Researcher: The surface this nanobody covers is mostly β-strand, with exposed hydrophobic side chains bordered by polar loops. It belongs to a DUF2116 family Zn-ribbon domain-containing protein from Bacteroidota.

Target: MEKRICLFCNEAINGRSDKKFCSDLCRNAHNNKLNSNENNYVRNLILMLRKNRRILQHVLTTDKITLAKQKLLDLGFNFKYITHTQITRNGHQYNYCFEYGYMLLDSGLVLVVKKQIESEHKS

Starting nanobody, numbered sequentially along the chain: QVQLVESGGGLVQAGDSLRLSCAASGLISYIDGLGWFRQAPGREREFVASIDLGSGITYGTDSVKGRFAISRDNAKNTMYLQMNSLKPEDTAVYYCAAIVDSEDSPVKEYWGQGTQVTVSS

The two are predicted to dock like this:
């Protein structure tokens, strides 16, 4: 005879052999926890991308700026997370966190720029 | 189209100071940033310090923090690296580099030939 345990509260289950939760309350709490974990993953990714965007915005005090890769790392920038890339006509790749982008140069210096946003007044 | 010439290197004792100069010539109006790098024998070239010419913002790597200072003069054709409290570990060939970005051409990095700094223990 197998001992059956509720998937949420770990208490013994009484009743049908196919029962996975001791009550509707535990079943609902388990499902809410699963949905929360998936939403937390997506939210954490978005927060990382927004943090990267704020760092690029913070350093960009002019139309473009040249700075050390290590300065971005010191501010908490994570080079693993970008929204998209854009390759210029000349073959150079810019990495973007929303409207702010950077190009990593061979030396380890970084150019930071802002993309022109033109869609804000469309009717 | 940009030429860079380093000077000011030499042999010094631990604890001494040196000031390196990087003179830029040619199409210098397109320079967006300047940097100092160094390379010890058998090691990879490493970043030392940089200055963004548009904003004047500077940055130095952790190993030289508080000891080295990057600057430029009012003519903006010459960048300096003031090196204080020199250590034997600072022994390297020091290079300056310029980053040129114009909308009509590829981003280019220009390098000088380097100047030797030797710090004896």
């Amino acid at each position: 005879m197998e001992k059956r345990i509720c998937l949420f509260c770990n208490e013994a289950i009484n009743g049908r052999s196919d029962k996975k939760f001791c009550s509707d309350l535990c079943r609902n709490a388990h499902n809410n926890k699963l949905n929360s974990n998936e939403n937390n993953y997506v939210r954490n990714l978005i927060l990382m991308l927004r943090k990267n965007r704020r760092i690029l915005q913070h350093v960009l005090t002019t139309d473009k700026i040249t700075l050390a890769k290590q300065k971005l790392l010191d501010l908490g920038f994570n080079f693993k997370y970008i929204t998209h890339t854009q390759i210029t006509r000349n073959g150079h790749q810019y990495n973007y966190c929303f409207e702010y982008g950077y190009m990593l140069l061979d030396s380890g210096l970084v150019l930071v720029v802002k993309k022109q946003i033109e869609s804000e007044h469309k009717s | 189209q940009v030429q860079l010439v380093e000077s000011g290197g030499g042999l010094v004792q631990a604890g001494d100071s040196l000031r390196l100069s990087c003179a830029a010539s040619g199409l210098i109006s397109y320079i967006d940033g300047l940097g100092w790098f160094r390379q010890a024998p058998g090691r990879e070239r490493e970043f030392v310090a940089s200055i963004d010419l548009g904003s004047g913002i500077t940055y130095g790597t952790d190993s030289v923090k508080g000891r080295f200072a990057i600057s430029r003069d009012n003519a903006k054709n010459t960048m300096y690296l003031q090196m204080n409290s020199l250590k034997p570990e600072d022994t390297a060939v020091y290079y300056c580099a310029a980053i040129v970005d114009s909308e009509d051409s590829p981003v280019k990095e220009y390098w000088g030939q380097g100047t030797q700094v030797t710090v004896s223990s």

Modeller: All structures and binding outcomes here are computed predictions, not measurements.

Researcher: The first round changes the binder's isoleucine 57 to histidine. This CDR2 residue grazes target Thr61, Ile65 and Lys71. Is that enhancing, neutral or detrimental?

Modeller: Neutral, by prediction, so Ile57 stays. Histidine rests against target Ile65, apparently adding little.

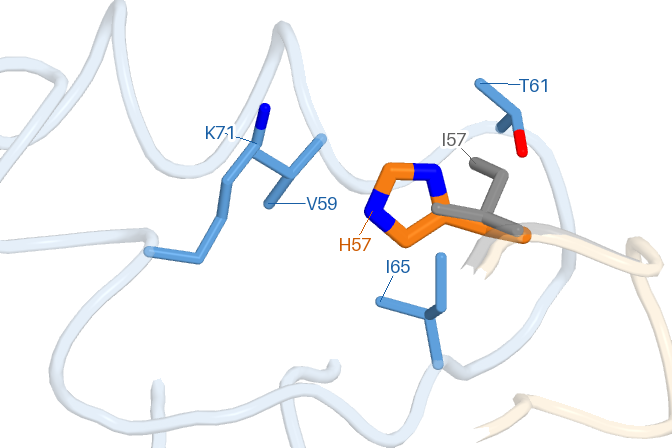
Isoleucine 57 to histidine, with the old side chain gray, the new orange, and target Val59, Thr61, Ile65 and Lys71 blue. Dashes in these pictures mark polar contacts in a single prediction; the text goes by what most predictions agree on, which may be fewer bonds.

Researcher: In CDR2, Ser50 brushes target Leu67, Ala68 and Leu109, and Ser55 skims Thr61, Thr62 and Ile65. Your verdict on changing both to arginine?

Modeller: Predicted to be detrimental, and dropped. No reliable pose emerges; one or both long, charged side chains may not fit.

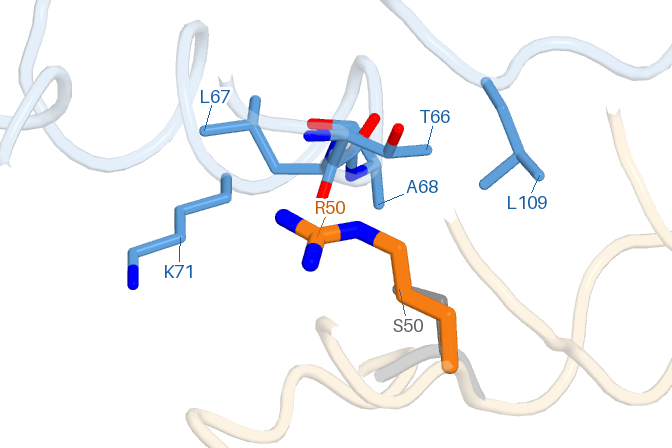
Serine 50 to arginine, overlaid on the earlier pose near target Leu67, Ala68 and Leu109.

Researcher: CDR1's Asp32 lies against target Lys64 and forms a salt bridge. Does aspartate 32 to asparagine leave affinity intact?

Modeller: Predicted affinity actually rises greatly, making this the running best. Asn32 still touches Lys64 without the salt bridge. The contacts don't explain the gain, though a neutral amide may be cheaper to bury.

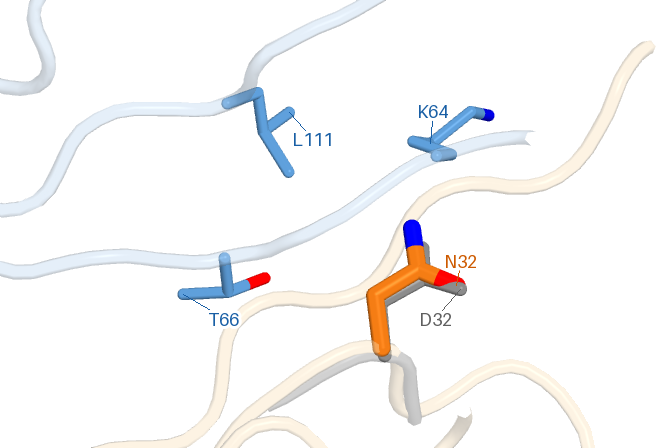
Aspartate 32 to asparagine, beside target Lys64, Thr66 and Leu111.

Researcher: Neighbouring Gly33 scarcely reaches target Thr66. Does glycine 33 to alanine make a weaker binder?

Modeller: A stronger one in the model, and it is kept. Ala33 sits against Thr66, its methyl probably filling a small gap.

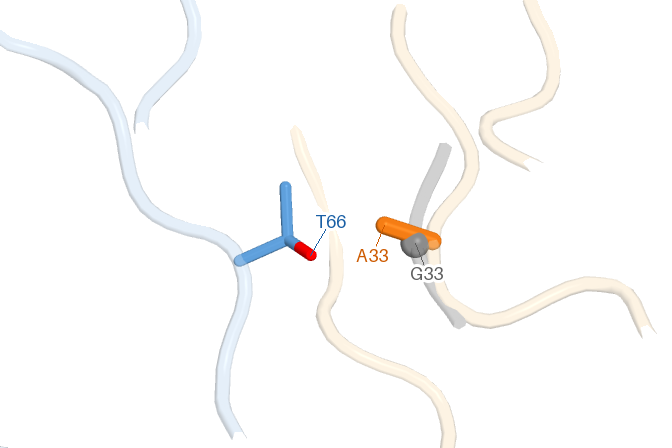
Glycine 33 to alanine, beside target Thr66.

Researcher: In CDR3, Ile99 contacts target Leu105 and Leu109, Ser105 grazes target Asn90, and Glu109 hydrogen-bonds to target Asp106 and Ser107. How do isoleucine 99 to histidine, serine 105 to asparagine and glutamate 109 to proline affect complex formation?

Modeller: It is predicted to be about the same, so none is kept. Pro109 loses the hydrogen bonds, but His99 makes one to target Ser107 and Asn105 meets target His92, which may compensate.

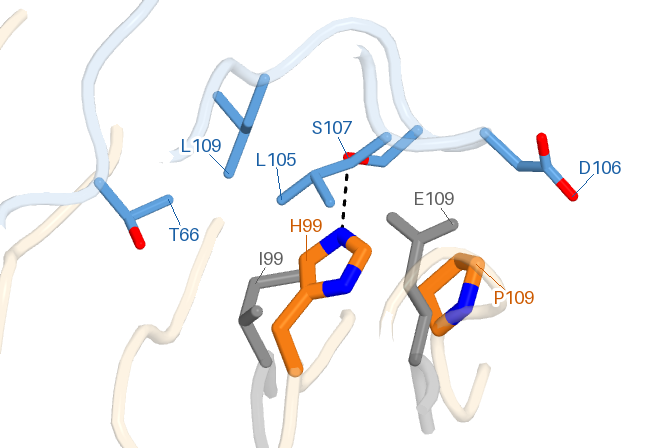
Glutamate 109 to proline and isoleucine 99 to histidine, near target Leu105, Asp106 and Ser107.

Researcher: Next are isoleucine 99 to valine, aspartate 101 to leucine and glutamate 103 to arginine. Ile99 touches those target leucines, Asp101 salt-bridges target Lys64, and Glu103 has no lasting contact. Is binding tighter than with the running best?

Modeller: Yes, modelled binding is tighter, and all three carry forward. Val99 retains target Leu105, Leu101 lies against target Lys64 and Leu111, and Arg103 stays free. Hydrophobic packing may help, but no change is isolated.

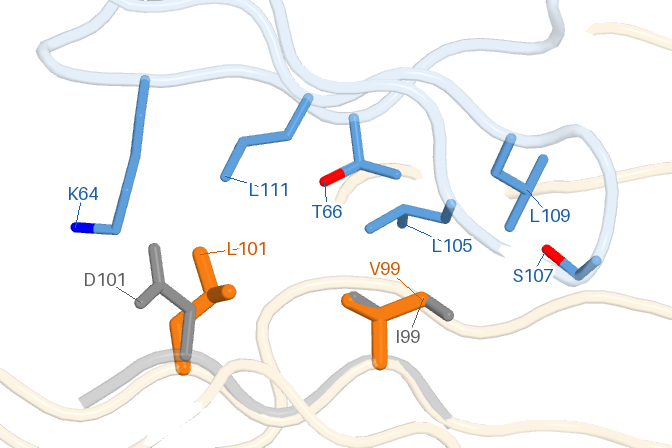
Isoleucine 99 to valine and aspartate 101 to leucine, near target Lys64, Leu105 and Leu111.

Researcher: From those contacts, how would you classify leucine 101 to aspartate with arginine 103 to glycine?

Modeller: As neutral in the prediction, so the running best stands. Asp101 regains its salt bridge to target Lys64, and Gly103 brushes target Asn90. Lysine offers both a hydrocarbon stem and a charged tip, so either partner may serve.

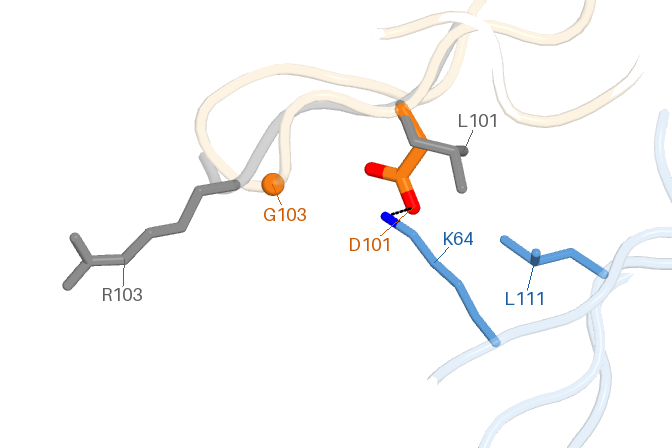
Leucine 101 to aspartate and arginine 103 to glycine, with target Lys64 and Leu111.

Researcher: Asn32 now hydrogen-bonds to target Thr66, Ser55 only skims the surface, and Glu109 holds the target's Asp106–Ser107 loop. Your verdict on asparagine 32 to tyrosine, serine 55 to isoleucine and glutamate 109 to alanine?

Modeller: Strongly detrimental by prediction, and discarded. Without a dependable pose, crowding and lost hydrogen bonds are only possible causes.

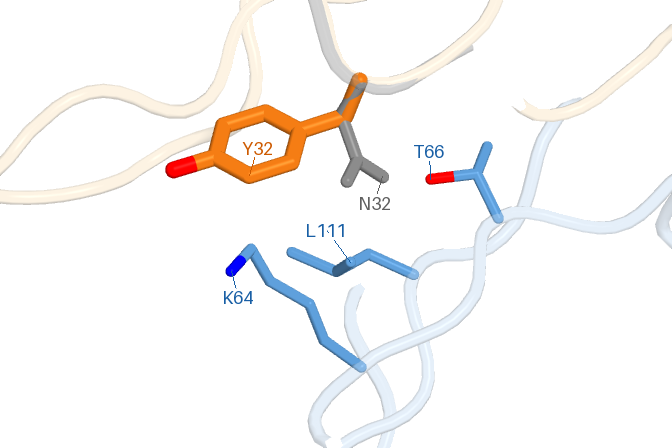
Asparagine 32 to tyrosine, overlaid on the earlier pose near target Lys64, Thr66 and Leu111.

Researcher: Ser105 grazes target Asn90, while Pro106 rests on target Asn90 and His92. Does affinity survive serine 105 to histidine with proline 106 to tyrosine?

Modeller: Yes, predicted affinity is about the same; neither is adopted. His105 makes only glancing contacts and Tyr106 meets target Asn90, suggesting this edge accepts bulk without rewarding it.

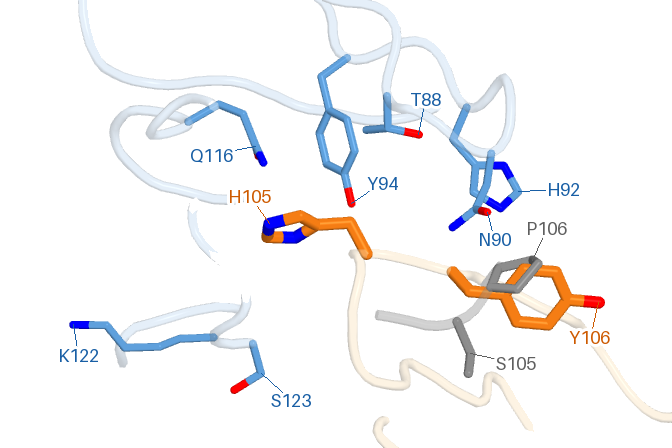
Proline 106 to tyrosine and serine 105 to histidine, near target Thr88, Asn90, His92 and Tyr94.

Researcher: CDR3's Asp104 just reaches target Arg89. Does aspartate 104 to glycine weaken binding?

Modeller: Computed binding is equivalent, and Asp104 stays. Glycine brushes target Asn90, probably exchanging one marginal contact for another.

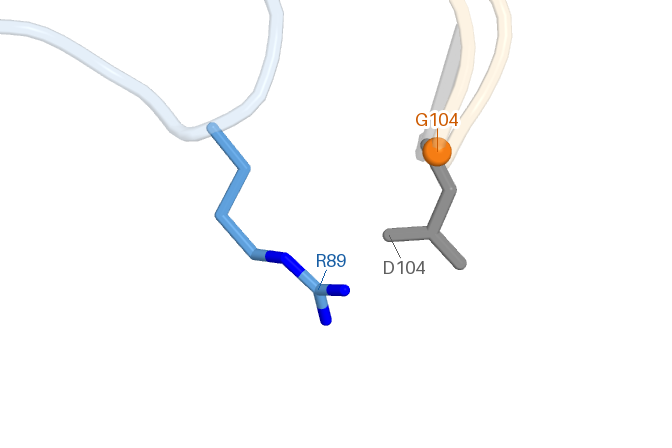
Aspartate 104 to glycine, beside target Arg89.

Researcher: Ile57 now leans on target Ile65, and Pro106 on target Asn90 and His92. What do you predict for isoleucine 57 to lysine with proline 106 to leucine?

Modeller: Complex formation is predicted to be favoured, and both join the running best. Lys57 only grazes the target, Leu106 contacts target Asn90, and binder Asp104 gains a backbone hydrogen bond to Asn90. Binder Tyr59 shifts onto target Leu67, losing its hydrogen bond to target Asp74. Removing proline may let CDR3 settle, though either change could be responsible.

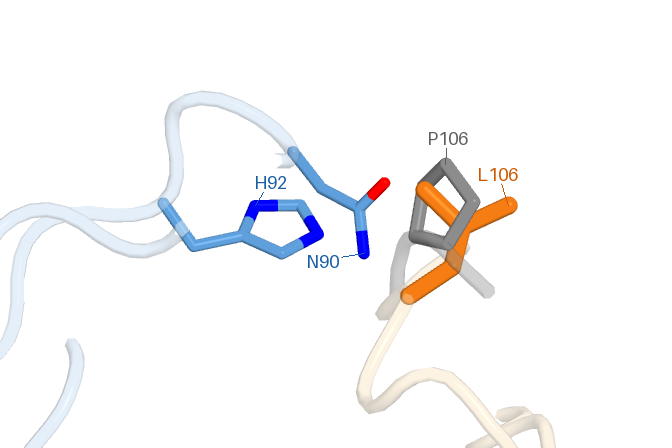
Proline 106 to leucine, beside target Asn90 and His92.

Researcher: Ser50 skims target Leu109, Leu101 covers target Lys64 and Leu111, and Asp104 now salt-bridges target Arg89. Do serine 50 to phenylalanine, leucine 101 to alanine and aspartate 104 to glutamate tighten binding?

Modeller: No, predicted binding is much weaker, so they are dropped. Phe50 meets target Thr66 and Leu109, Ala101 keeps leucine's partners, and Glu104 moves to target Tyr94 and Tyr96. Losing the hold on target Arg89 and Asn90 may matter, or the ring may displace the binder.

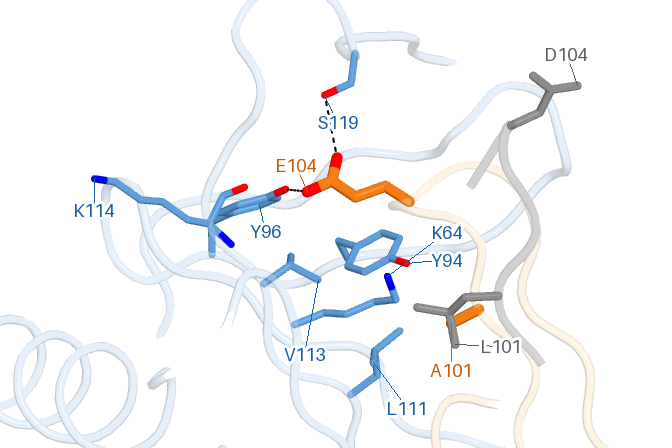
Aspartate 104 to glutamate and leucine 101 to alanine, with the old binder overlaid on the new pose near target Lys64, Tyr94, Tyr96 and Leu111.

Researcher: Glu109 lies against target Leu105 and hydrogen-bonds to the Asp106–Ser107 loop, despite Asp106's like charge. How would you classify glutamate 109 to glycine?

Modeller: As severely detrimental in the model, with no credible pose, so Glu109 stays. Its hydrogen bonds and packing probably outweigh the repulsion, and glycine may also loosen CDR3.

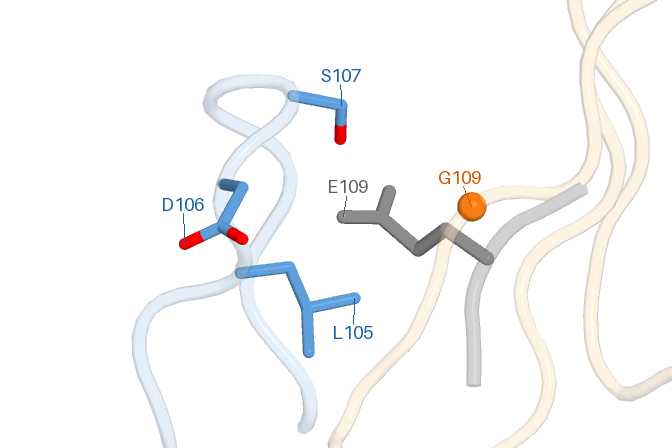
Glutamate 109 to glycine, overlaid on the earlier pose near target Leu105, Asp106 and Ser107.

Researcher: Ala33 sits against target Thr66, and Lys57 grazes target Thr61 and Ile65. Your verdict on alanine 33 to glutamine with lysine 57 to asparagine?

Modeller: Predicted to be very detrimental, and not kept. The pose is uncertain, but glutamine may be too large for the space beside Thr66.

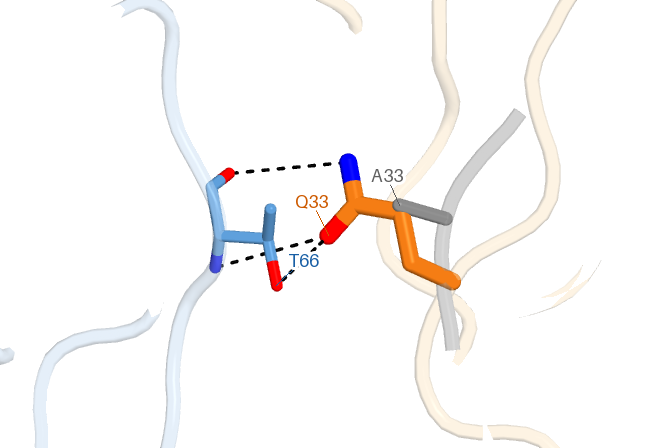
Alanine 33 to glutamine, beside target Thr66.

Researcher: With Ala33 on target Thr66 and Glu109 on the target loop, do alanine 33 to leucine and glutamate 109 to threonine preserve affinity?

Modeller: No, expected affinity drops sharply, and the running best stands. No trustworthy pose appears. Leucine may crowd Thr66, threonine may fall short of the loop, or both.

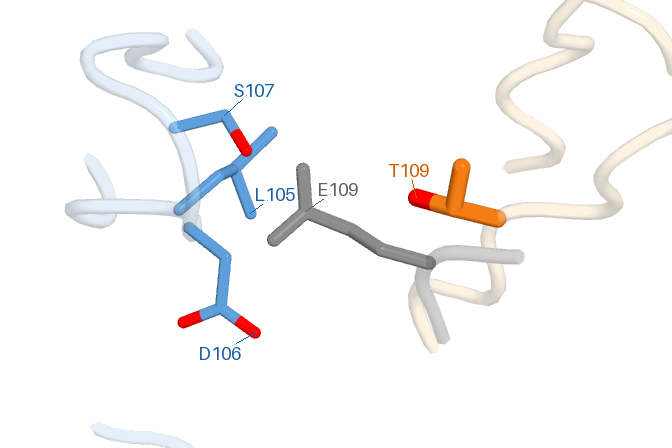
Glutamate 109 to threonine, near target Leu105, Asp106 and Ser107.

Researcher: CDR2's Asp52 touches target Ile65 and hydrogen-bonds to Thr66's backbone, while Ser55 and Lys57 make light contact nearby. Do aspartate 52 to glycine, serine 55 to leucine and lysine 57 to serine weaken the binder?

Modeller: Yes, greatly by prediction, so they are discarded. All three positions lose steady contact, and losing Asp52's anchor is a plausible cause.

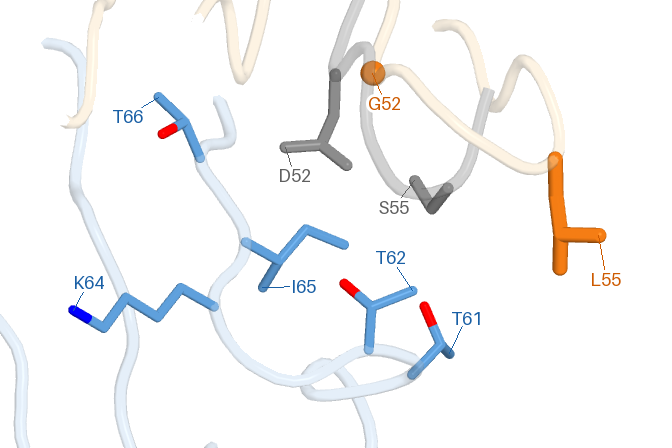
Aspartate 52 to glycine and serine 55 to leucine, near target Thr61, Thr62, Ile65 and Thr66.

Researcher: Which design is best overall?

Modeller: The one carrying Asn32, Ala33, Lys57, Val99, Leu101, Arg103 and Leu106. It has a confidently modelled interface and is predicted to bind far better than the start.

Its sequence: QVQLVESGGGLVQAGDSLRLSCAASGLISYINALGWFRQAPGREREFVASIDLGSGKTYGTDSVKGRFAISRDNAKNTMYLQMNSLKPEDTAVYYCAAVVLSRDSLVKEYWGQGTQVTVSS

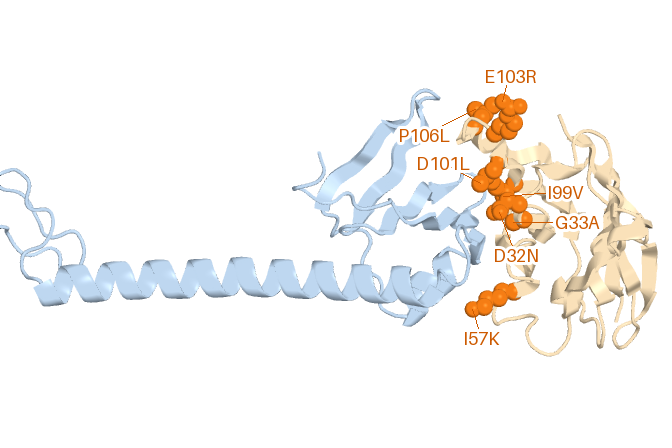
The final complex, with the target pale blue, the binder pale orange and side chains differing from the start as orange spheres.

Researcher: What does this target want from a binder?

Modeller: The predictions favour neutral Asn32 and small Ala33 beside target Thr66, and Glu109 hydrogen-bonding to the target's Asp106–Ser107 loop. Single changes support each of these. Asp52 bonds to the target backbone, while binder Phe37, Phe47, Tyr59, Val99, Val107 and Trp111 supply nonpolar packing across the strands and adjoining loop. Binder position 101 appears to accept leucine or aspartate, and 57, 103, 105 and 106 seem tolerant.

They disfavour removing Glu109's hydrogen bonds without a replacement. Less certainly, since the changes come in combination, they also disfavour bulky side chains at binder positions 33, 50 and 55, and the loss of Asp52.